# Mutating a minibinder against a PHP domain-containing protein

The target is a PHP domain-containing protein from Bacillota, possibly just one domain of it.

Target sequence: MLCDYHVHTIYSDDSVYKMEDVIKDGIKKGINELCFTDHVDYGIKRDVDDPLGPVYLNGQPISNVDYPEYYKEYLYLKEKYKDQMTLKFGLEFGIQVHTIPKYEALFKQYPFDFIILSIHQVDDLEFWTGDYQKGRTEKEFEYP

Starting binder: SLNVSEFFAMLQEILAQEARGEGISLEEALRALAREADGLRVPVRREGDRITVAIAPRDESQN

Here is the predicted structure of the unmutated complex.
């Protein structure tokens, strides 16, 4: 049995792959169970419905995962592929101390099977990109 | 295993204990853990109303 529990789709800003295409590719690779864990980063990005509007990264609008659409598509694909692959529902939370209450609220709102807690933000900057260690670097975030 | 509120309370307490032990803020404790763990990732599994956390042990069993 082969599982993949660290999977990103177009629902977060670090992937271009549609959720269904990820499933199809996993089936070809012999993956039996797959958990979607798209990235949420409170403190860096805002939710889709935030009244302040989107954050811009290099002129492109970015947002946290669109949770209602993410869950709706997951449910649809879970049923469609139920005889070929087991699908699980999750996210990856980029936590900071001040953002923990937002993650608790989100976690209670949907029936997540799995969450990755990741520590990659300090002072609303990301470790993964080197932004914290280099100060403000090549990424240009605009908070209108 | 923990329920959701117990899990997030435990997370807050772990971070507070690290900060008290080092005489540093919770944010400084998170930075220290992130540097030591090289970007710590903690898998959290939910079954019904119960949460199980697999905090990575030093003996490095893969799971």
């Amino acid at each position: 049995m082969l599982c993949d529990y660290h999977v990103h789709t177009i629902y977060s800003d670090d992937s271009v792959y549609k959720m269904e295409d990820v499933i199809k590719d996993g089936i070809k690779k012999g993956i039996n169970e797959l958990c979607f864990t798209d990235h949420v980063d409170y403190g860096i990005k805002r939710d889709v419905d935030d009244p302040l509007g989107p954050v811009y990264l290099n002129g492109q609008p970015i947002s946290n995962v669109d949770y209602p659409e993410y869950y709706k598509e997951y449910l649809y694909l879970k049923e469609k592929y139920k005889d070929q692959m087991t699908l699980k529902f999750g996210l990856e939370f980029g936590i900071q101390v001040h953002t923990i209450p937002k993650y608790e609220a989100l976690f209670k709102q949907y029936p997540f099977d799995f969450i990755i807690l990741s520590i990659h933000q300090v002072d609303d900057l990301e470790f993964w990109t080197g932004d914290y260690q280099k100060g403000r670097t090549e990424k240009e975030f605009e908070y209108p | 295993s923990l329920n959701v509120s117990e899990f997030f309370a435990m997370l807050q307490e772990i971070l507070a204990q690290e900060a008290r032990g080092e005489g540093i803020s919770l944010e400084e404790a998170l930075r220290a853990l992130a540097r030591e763990a090289d970007g710590l990732r903690v898998p959290v599994r939910r079954e019904g109303d119960r949460i199980t956390v697999a905090i990575a042990p030093r003996d490095e069993s893969q799971n």

Every structure and outcome here comes from computed predictions, not from measurement.

## Candidate 1: R46E

The R46E variant is predicted to bind less avidly than the starting design, which remains the baseline. In the binder's first strand, Arg46 lies against target Phe107, Phe112 and Asp113 and hydrogen-bonds to the Tyr110 backbone. Glutamate leaves no reliable pose, perhaps because it cannot donate that bond and brings negative charge near Asp113.

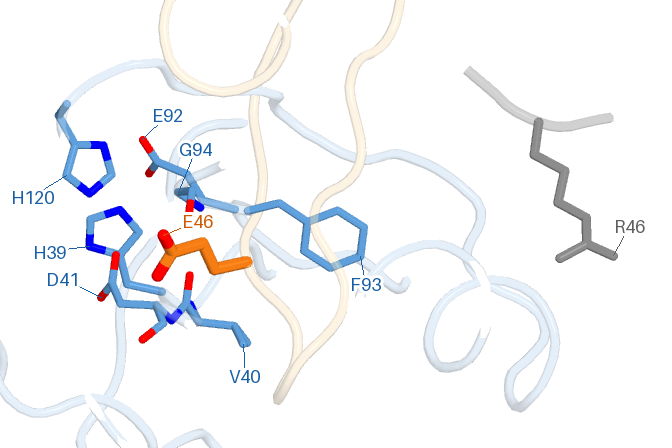
R46E overlaid on the earlier pose, with the old side chain gray, the new one orange and target residues, including His39, Glu92 and His120, blue. Only one of the repeated predictions is pictured each time, with dashes for its possible hydrogen bonds; the text counts only contacts that most of the models share.

## Candidate 2: E27D/R31S

Carrying E27D/R31S, the binder is expected to bind much like the baseline, which stays. In its second helix, Glu27 sits near the like-charged target Asp123, while Arg31 forms a salt bridge with that aspartate. The shorter replacements cannot be placed with confidence, so contacts do not explain the tie.

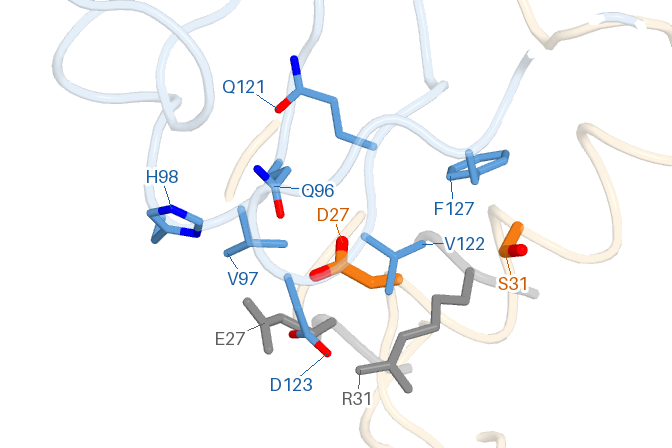
E27D/R31S with target Val97, Val122 and Asp123.

## Candidate 3: V42I

With V42I, the complex is predicted to form more readily, making this the new baseline. Either residue at this strand position pairs its backbone with target Leu117, and binder Ala34 loses contact with target Phe127. Isoleucine adds a carbon while keeping the branching that suits strands, but the contacts offer no clear reason for the gain.

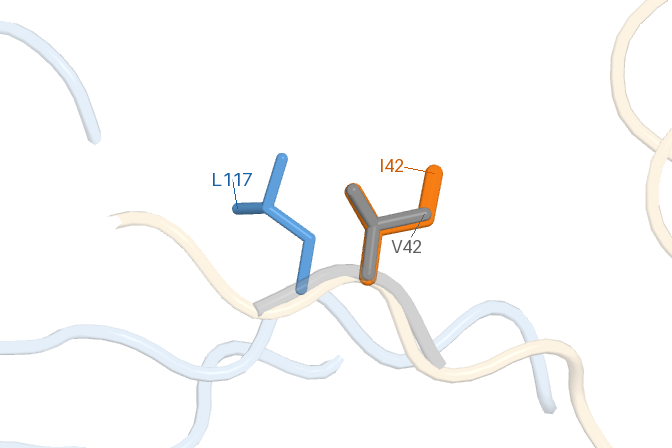
V42I with target Leu117.

## Candidate 4: P43W/R58E

According to the prediction, P43W/R58E binds far better than the baseline, and both mutations carry forward. Binder Pro43 touches target Phe114, whereas tryptophan also covers Ile116. In a binder loop, Glu58 hydrogen-bonds to target His6, where arginine has no lasting partner.

Binder Ile42 now rests on target Leu117, although Leu40 loses its backbone bond to target Ile119 and Arg41 lets go of target His6 and Glu92. Removing a proline may help the strand settle, but neither mutation is tested alone.

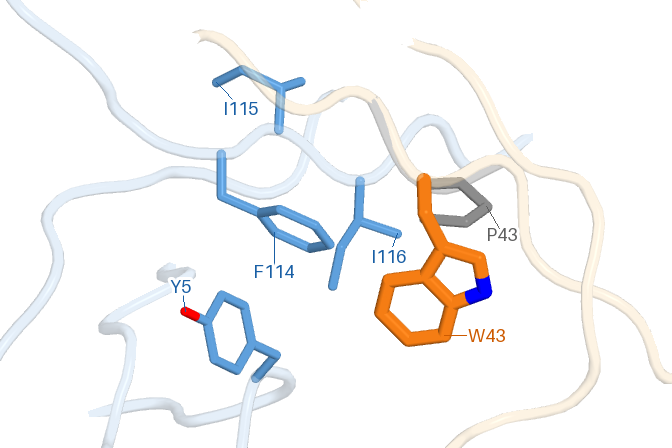
P43W with target Tyr5, Phe114 and Ile116.

## Candidate 5: V4T/Q12R/L30Y/R31Q

The modelled interface for V4T/Q12R/L30Y/R31Q is worse than the baseline's, so the set is dropped. In the binder's helices, Thr4 keeps valine's contacts, Arg12 adds a salt bridge to target Glu104, and Tyr30 hydrogen-bonds to the backbone of target Ile95. However, Gln31 lacks arginine's bond to target Tyr132, and binder Ala34 and Val44 lose target Ile119 and Phe107, respectively. These losses may outweigh the new polar contacts.

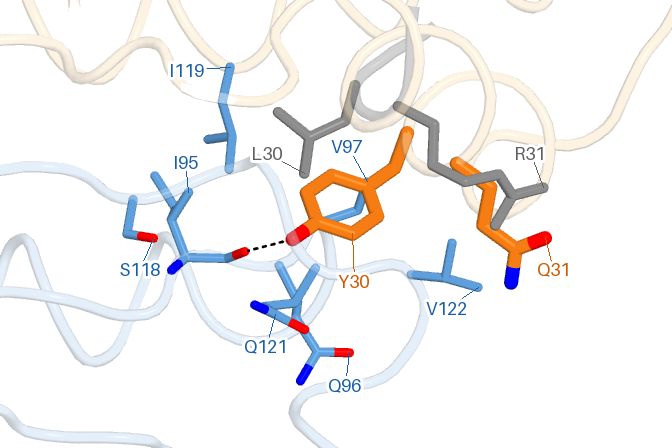
L30Y/R31Q with target Ile95, Ile119 and Val122.

## Candidate 6: F8W/L33V/I42E/N63A

The F8W/L33V/I42E/N63A variant is expected to bind less avidly, and the baseline stands. In a different pose, binder Trp8 reaches target Phe93 and Leu117 but leaves Ile100, while Val33, Glu42 and Ala63 hold none of their predecessors' contacts. Putting a charge where binder Ile42 meets hydrophobic target Leu117 is a plausible cause.

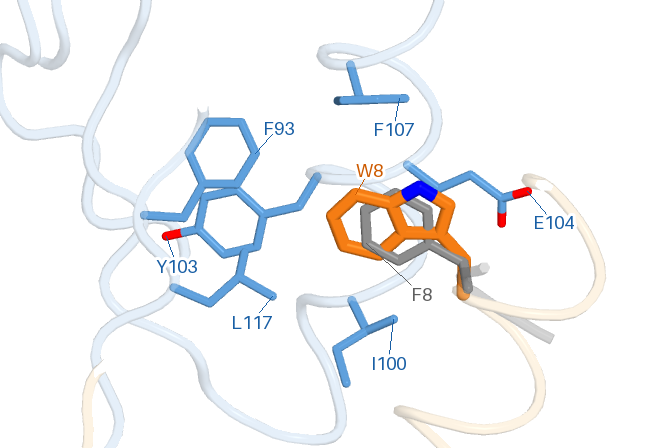
F8W with target Phe93, Tyr103, Phe107 and Leu117.

## Candidate 7: S5W/F8H/V44Y

Carrying S5W/F8H/V44Y, the design is a far weaker predicted binder and is discarded. In the baseline, Ser5 hydrogen-bonds to target Glu104 and Lys108, Phe8 nestles against target Tyr103 and Phe107, and Val44 meets target Phe107, Ile115 and Leu117. No dependable pose emerges, but histidine may be too polar for its site and tyrosine too bulky.

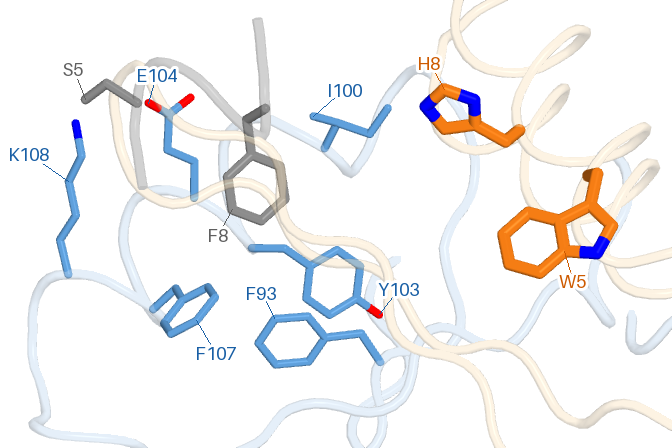
S5W/F8H overlaid on the earlier pose, with target Tyr103, Glu104, Phe107 and Lys108.

## Candidate 8: L15I/W43L/I51V

With L15I/W43L/I51V, the complex is expected to form more readily, and the baseline takes all three. Binder Leu15 only grazes target Val97, whereas Ile15 sits against it, and nearby binder Leu11 picks up target Ile100. Leu43 still covers target Phe114 and Ile116, so those contacts need no aromatic ring, and Val51 retains target Phe107. A snugger first helix may explain the gain, which comes despite binder Glu58 releasing target His6.

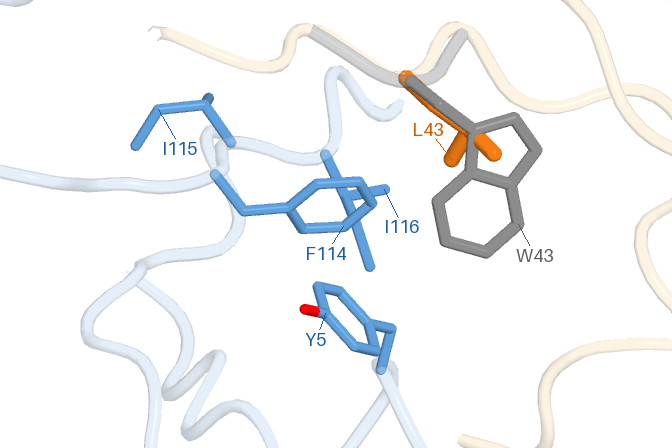
W43L with target Phe114 and Ile116.

## Candidate 9: F8E/R31E

The prediction has F8E/R31E binding far worse, so neither mutation is kept. Binder Phe8 lies against target Tyr103, Glu104 and Phe107, but Glu8 finds no stable partner. The pose shifts, moving binder position 31 from target Val122 to Ile100 and pulling Val4 off target Phe107 and Lys108. A carboxylate probably fits poorly on an aromatic patch beside another glutamate.

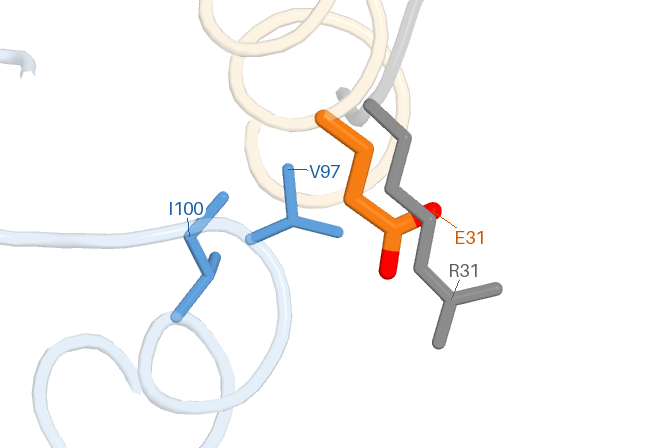
R31E with target Val97 and Ile100, the old binder overlaid on the new pose.

## Candidate 10: I15M/I42L/S61P

For I15M/I42L/S61P, the computed interface is far worse, and the baseline holds. Binder Ile15 and Ile42 contact target Val97 and Leu117, respectively, while loop residue Ser61 has no regular partner. The variant's placement is uncertain, so the cause could be altered side-chain shape or proline's restriction of the loop.

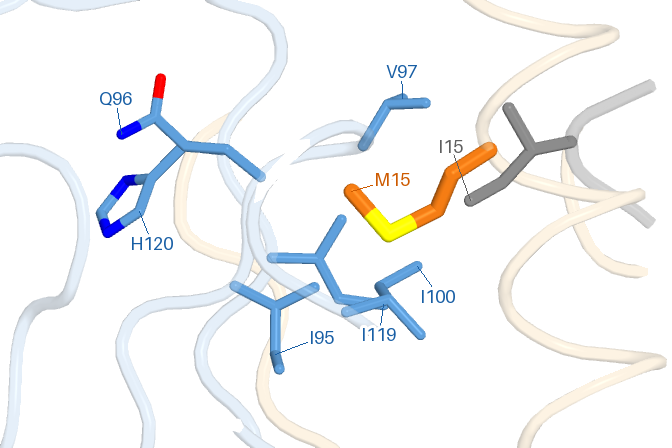
I15M with target Val97, Ile100 and Ile119.

## Candidate 11: A34V/S61G

The A34V/S61G variant is predicted to bind less avidly than the baseline and is set aside. Binder Val34 touches target Ile119 just as alanine does, and position 61 stays unengaged. Elsewhere, binder Ile15 loses target Val97, and Glu27 loses its bond to the backbone of target His98. Valine's extra bulk may nudge the helices out of place.

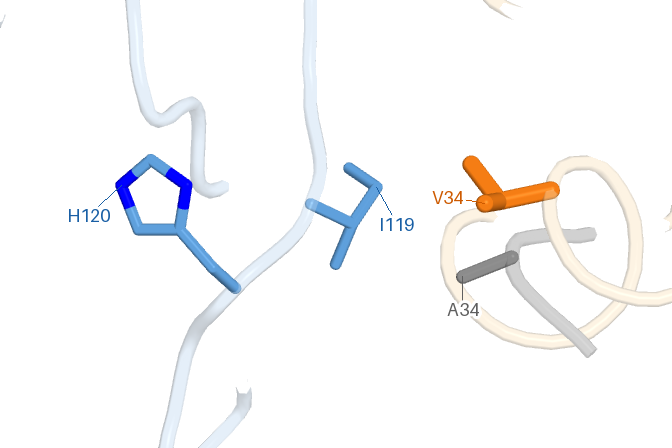
A34V with target Ile119 and His120.

## Candidate 12: F8Y/I15L/R46A/N63Q

Carrying F8Y/I15L/R46A/N63Q, the binder is expected to be far weaker, leaving the baseline unchanged. Binder Arg46 hydrogen-bonds to the target backbone at Phe107, Tyr110 and Phe112, which alanine's side chain cannot do. Tyr8 adds a hydroxyl at the aromatic patch, Leu15 undoes an accepted mutation, and Gln63 replaces an unengaged residue. Without a trustworthy pose, the lost arginine is only a suspect.

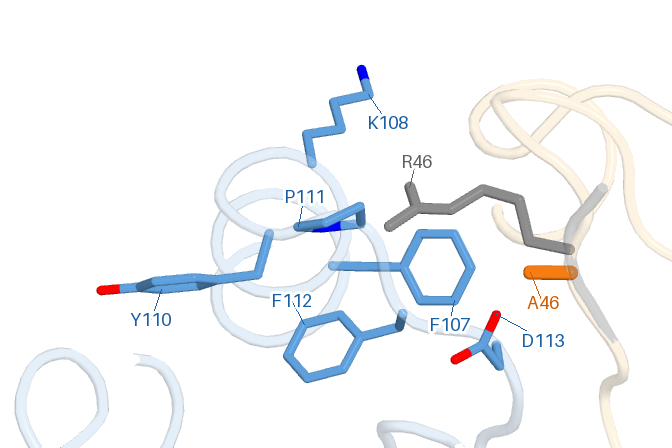
R46A with target Phe107, Tyr110, Phe112 and Asp113.

## Candidate 13: L30M/A34K/R41G/V44K

With L30M/A34K/R41G/V44K, the complex is predicted to form far less readily, and nothing carries forward. Binder Leu30, Ala34 and Val44 all face hydrophobic target residues, including Ile119 or Leu117, while Arg41 engages target His6 and Ile116. The new pose is unresolved, but burying lysines would probably be costly, and glycine may loosen the strand.

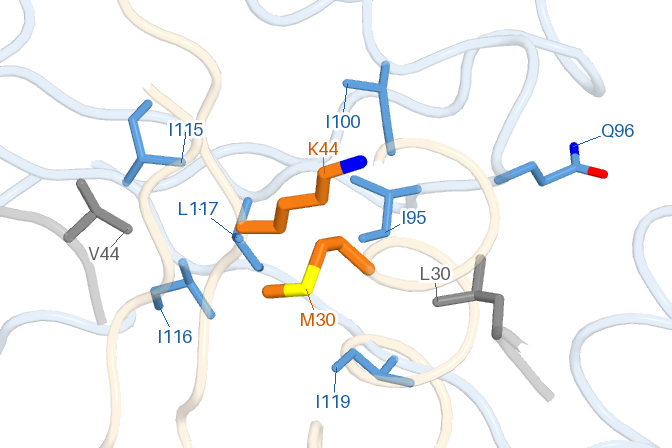
L30M/V44K overlaid on the earlier pose, with target Ile95, Ile115, Leu117 and Ile119.

## Candidate 14: R41H/S61D

According to the prediction, R41H/S61D binds about as well as the baseline, which is retained. Binder His41 keeps target Ile116 but gives up arginine's contact and hydrogen bond with target His6. Asp61, like serine, makes no persistent contact. The link to His6 therefore looks dispensable.

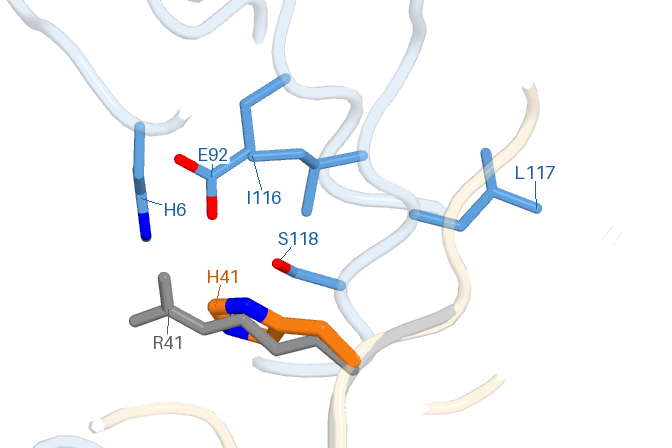
R41H with target His6, Glu92 and Ile116.

## Candidate 15: F8L/E27K/R31E/N63E

The modelled interface for F8L/E27K/R31E/N63E is far worse than the baseline's, so it is rejected. Leu8 removes the ring facing target Tyr103 and Phe107, and Lys27 replaces a glutamate bonded to the backbone of target Val97 and His98. Glu31 reverses the charge beside target Val122, and Glu63 alters the binder's free end. Losing the ring or those bonds could matter, but no credible pose settles the question.

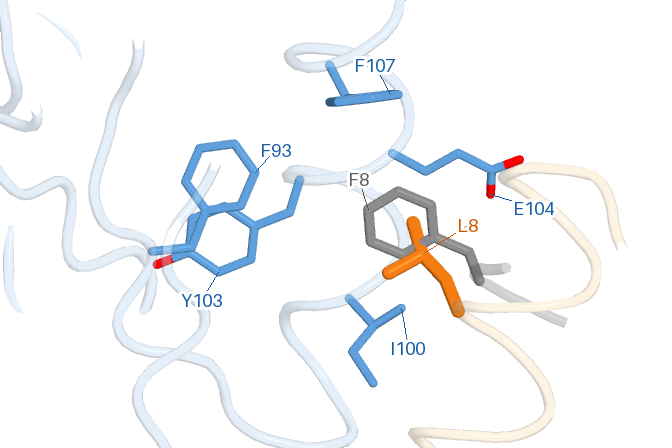
F8L with target Phe93, Tyr103 and Phe107.

## Candidate 16: S5D/F8W/Q12R/E60A

The S5D/F8W/Q12R/E60A variant is predicted to bind more avidly and becomes the baseline. Binder Trp8 keeps phenylalanine's partners and adds target Phe93 and Ile100. Asp5 trades serine's hydrogen bonds for a salt bridge to target Lys108. It also sits near the like-charged target Glu104, which binder Arg12 now pairs with. Position 60 stays unengaged, and binder Phe7 loses target Leu117.

The larger ring and complementary charges may work together. F8W and Q12R each appear earlier in a losing set, so a group's outcome is no verdict on each member.

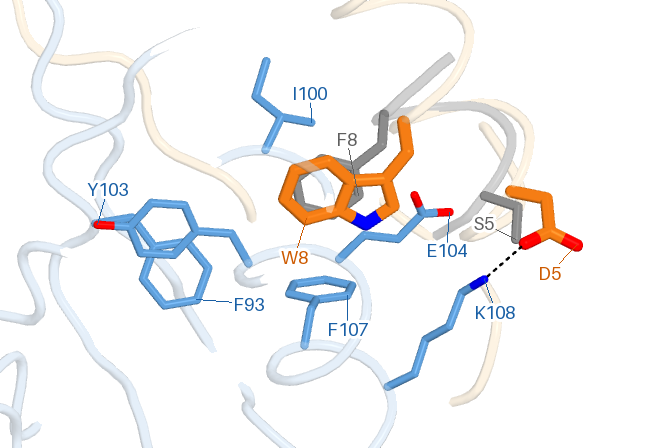
F8W/S5D with target Phe93, Ile100, Glu104 and Lys108.

## Candidate 17: I42V/Q62R

Carrying I42V/Q62R, the binder is expected to be about as strong as the baseline, which stays. Binder Val42 preserves the packing and backbone bond with target Leu117, while Arg62 meets target His6 where glutamine only brushes Cys3 and Asp4. Isoleucine's earlier advantage may depend on its surroundings, or Arg62 may offset its loss.

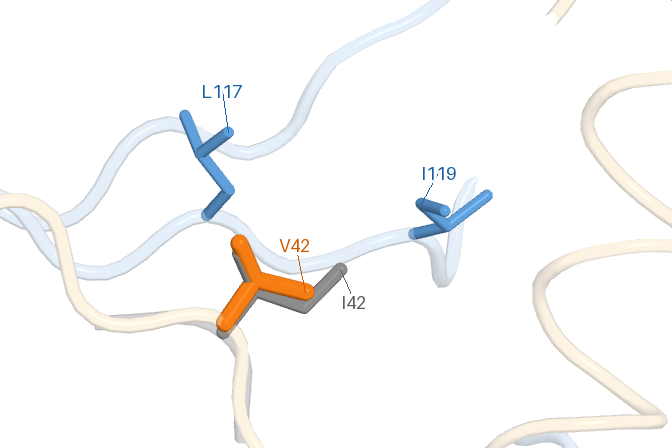
I42V with target Leu117 and Ile119.

## Candidate 18: W8R/L43I/V44Y/N63A

With W8R/L43I/V44Y/N63A, the complex is predicted to form far less readily, and the baseline stands. The mutations affect binder Trp8 on the aromatic patch, Leu43 on target Phe114, Val44 on target Ile115, and Asn63, whose backbone pairs with target Cys3. No reliable pose results, though charge at position 8 and crowding at 44 are reasonable guesses.

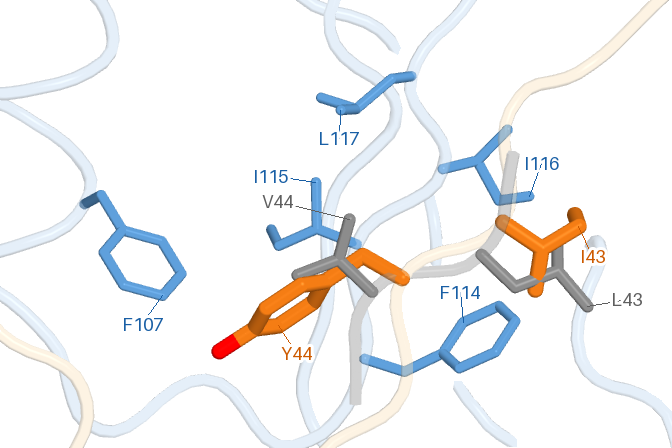
V44Y/L43I with target Phe107, Phe114, Ile115 and Leu117.

## Candidate 19: L30M

The prediction has L30M binding much like the baseline, so leucine stays. Binder Met30 keeps target Gln96, Val97 and Ile119 but loses Ile95, which binder Leu11 picks up. Binder Ile15 and Glu27 also lose target Val97. The site appears to tolerate a flexible hydrophobic residue, suggesting that the other mutations drive the drop in candidate 13.

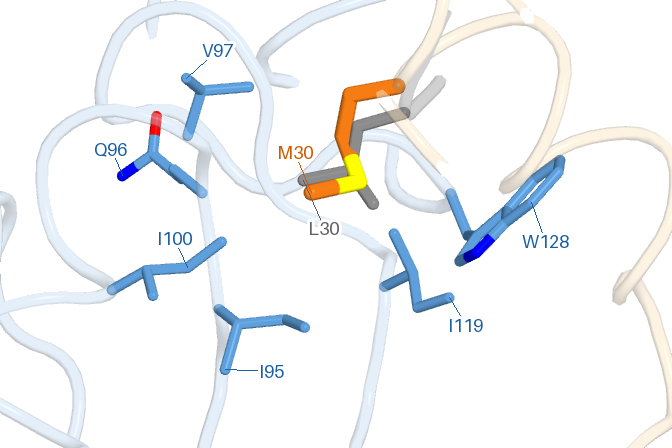
L30M with target Ile95, Gln96, Val97 and Ile119.

## What the predictions favor

The best design is candidate 16, predicted to bind far better than the start. It carries S5D/F8W/Q12R/L15I/I51V/V42I/P43L/R58E/E60A.

Final binder: SLNVDEFWAMLREIIAQEARGEGISLEEALRALAREADGLRILVRREGDRVTVAIAPEDASQN

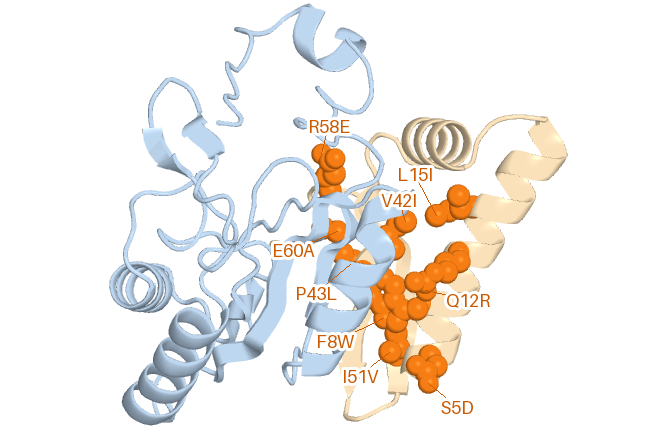
The final complex, with the target pale blue, the binder pale orange and side chains that differ from the start as orange spheres.

In the binder's first helix, the predictions favor tryptophan or phenylalanine at position 8, against target Tyr103 and Phe107. Every candidate with another residue there fares far worse, though always alongside other mutations. In the best design, binder Val4, Leu11 and Ile15 extend the hydrophobic face, while Asp5 and Arg12 complement target Lys108 and Glu104.

In the second helix, they favor leucine or methionine at 30 and a small residue at 34, both against target Ile119, with binder Glu27 accepting hydrogen bonds from the target backbone.

Along the first strand, they favor hydrophobic residues at 42 to 44, with backbone pairing to target Leu117 and Ile115, followed by Arg46 donating hydrogen bonds to target carbonyls. Binder position 41 appears more forgiving.

The clearest thing to avoid is glutamate at 46, which is predicted to weaken binding on its own. The combined mutations also argue against charges at 8, 34, 42 or 44 and extra bulk at 34 or 44.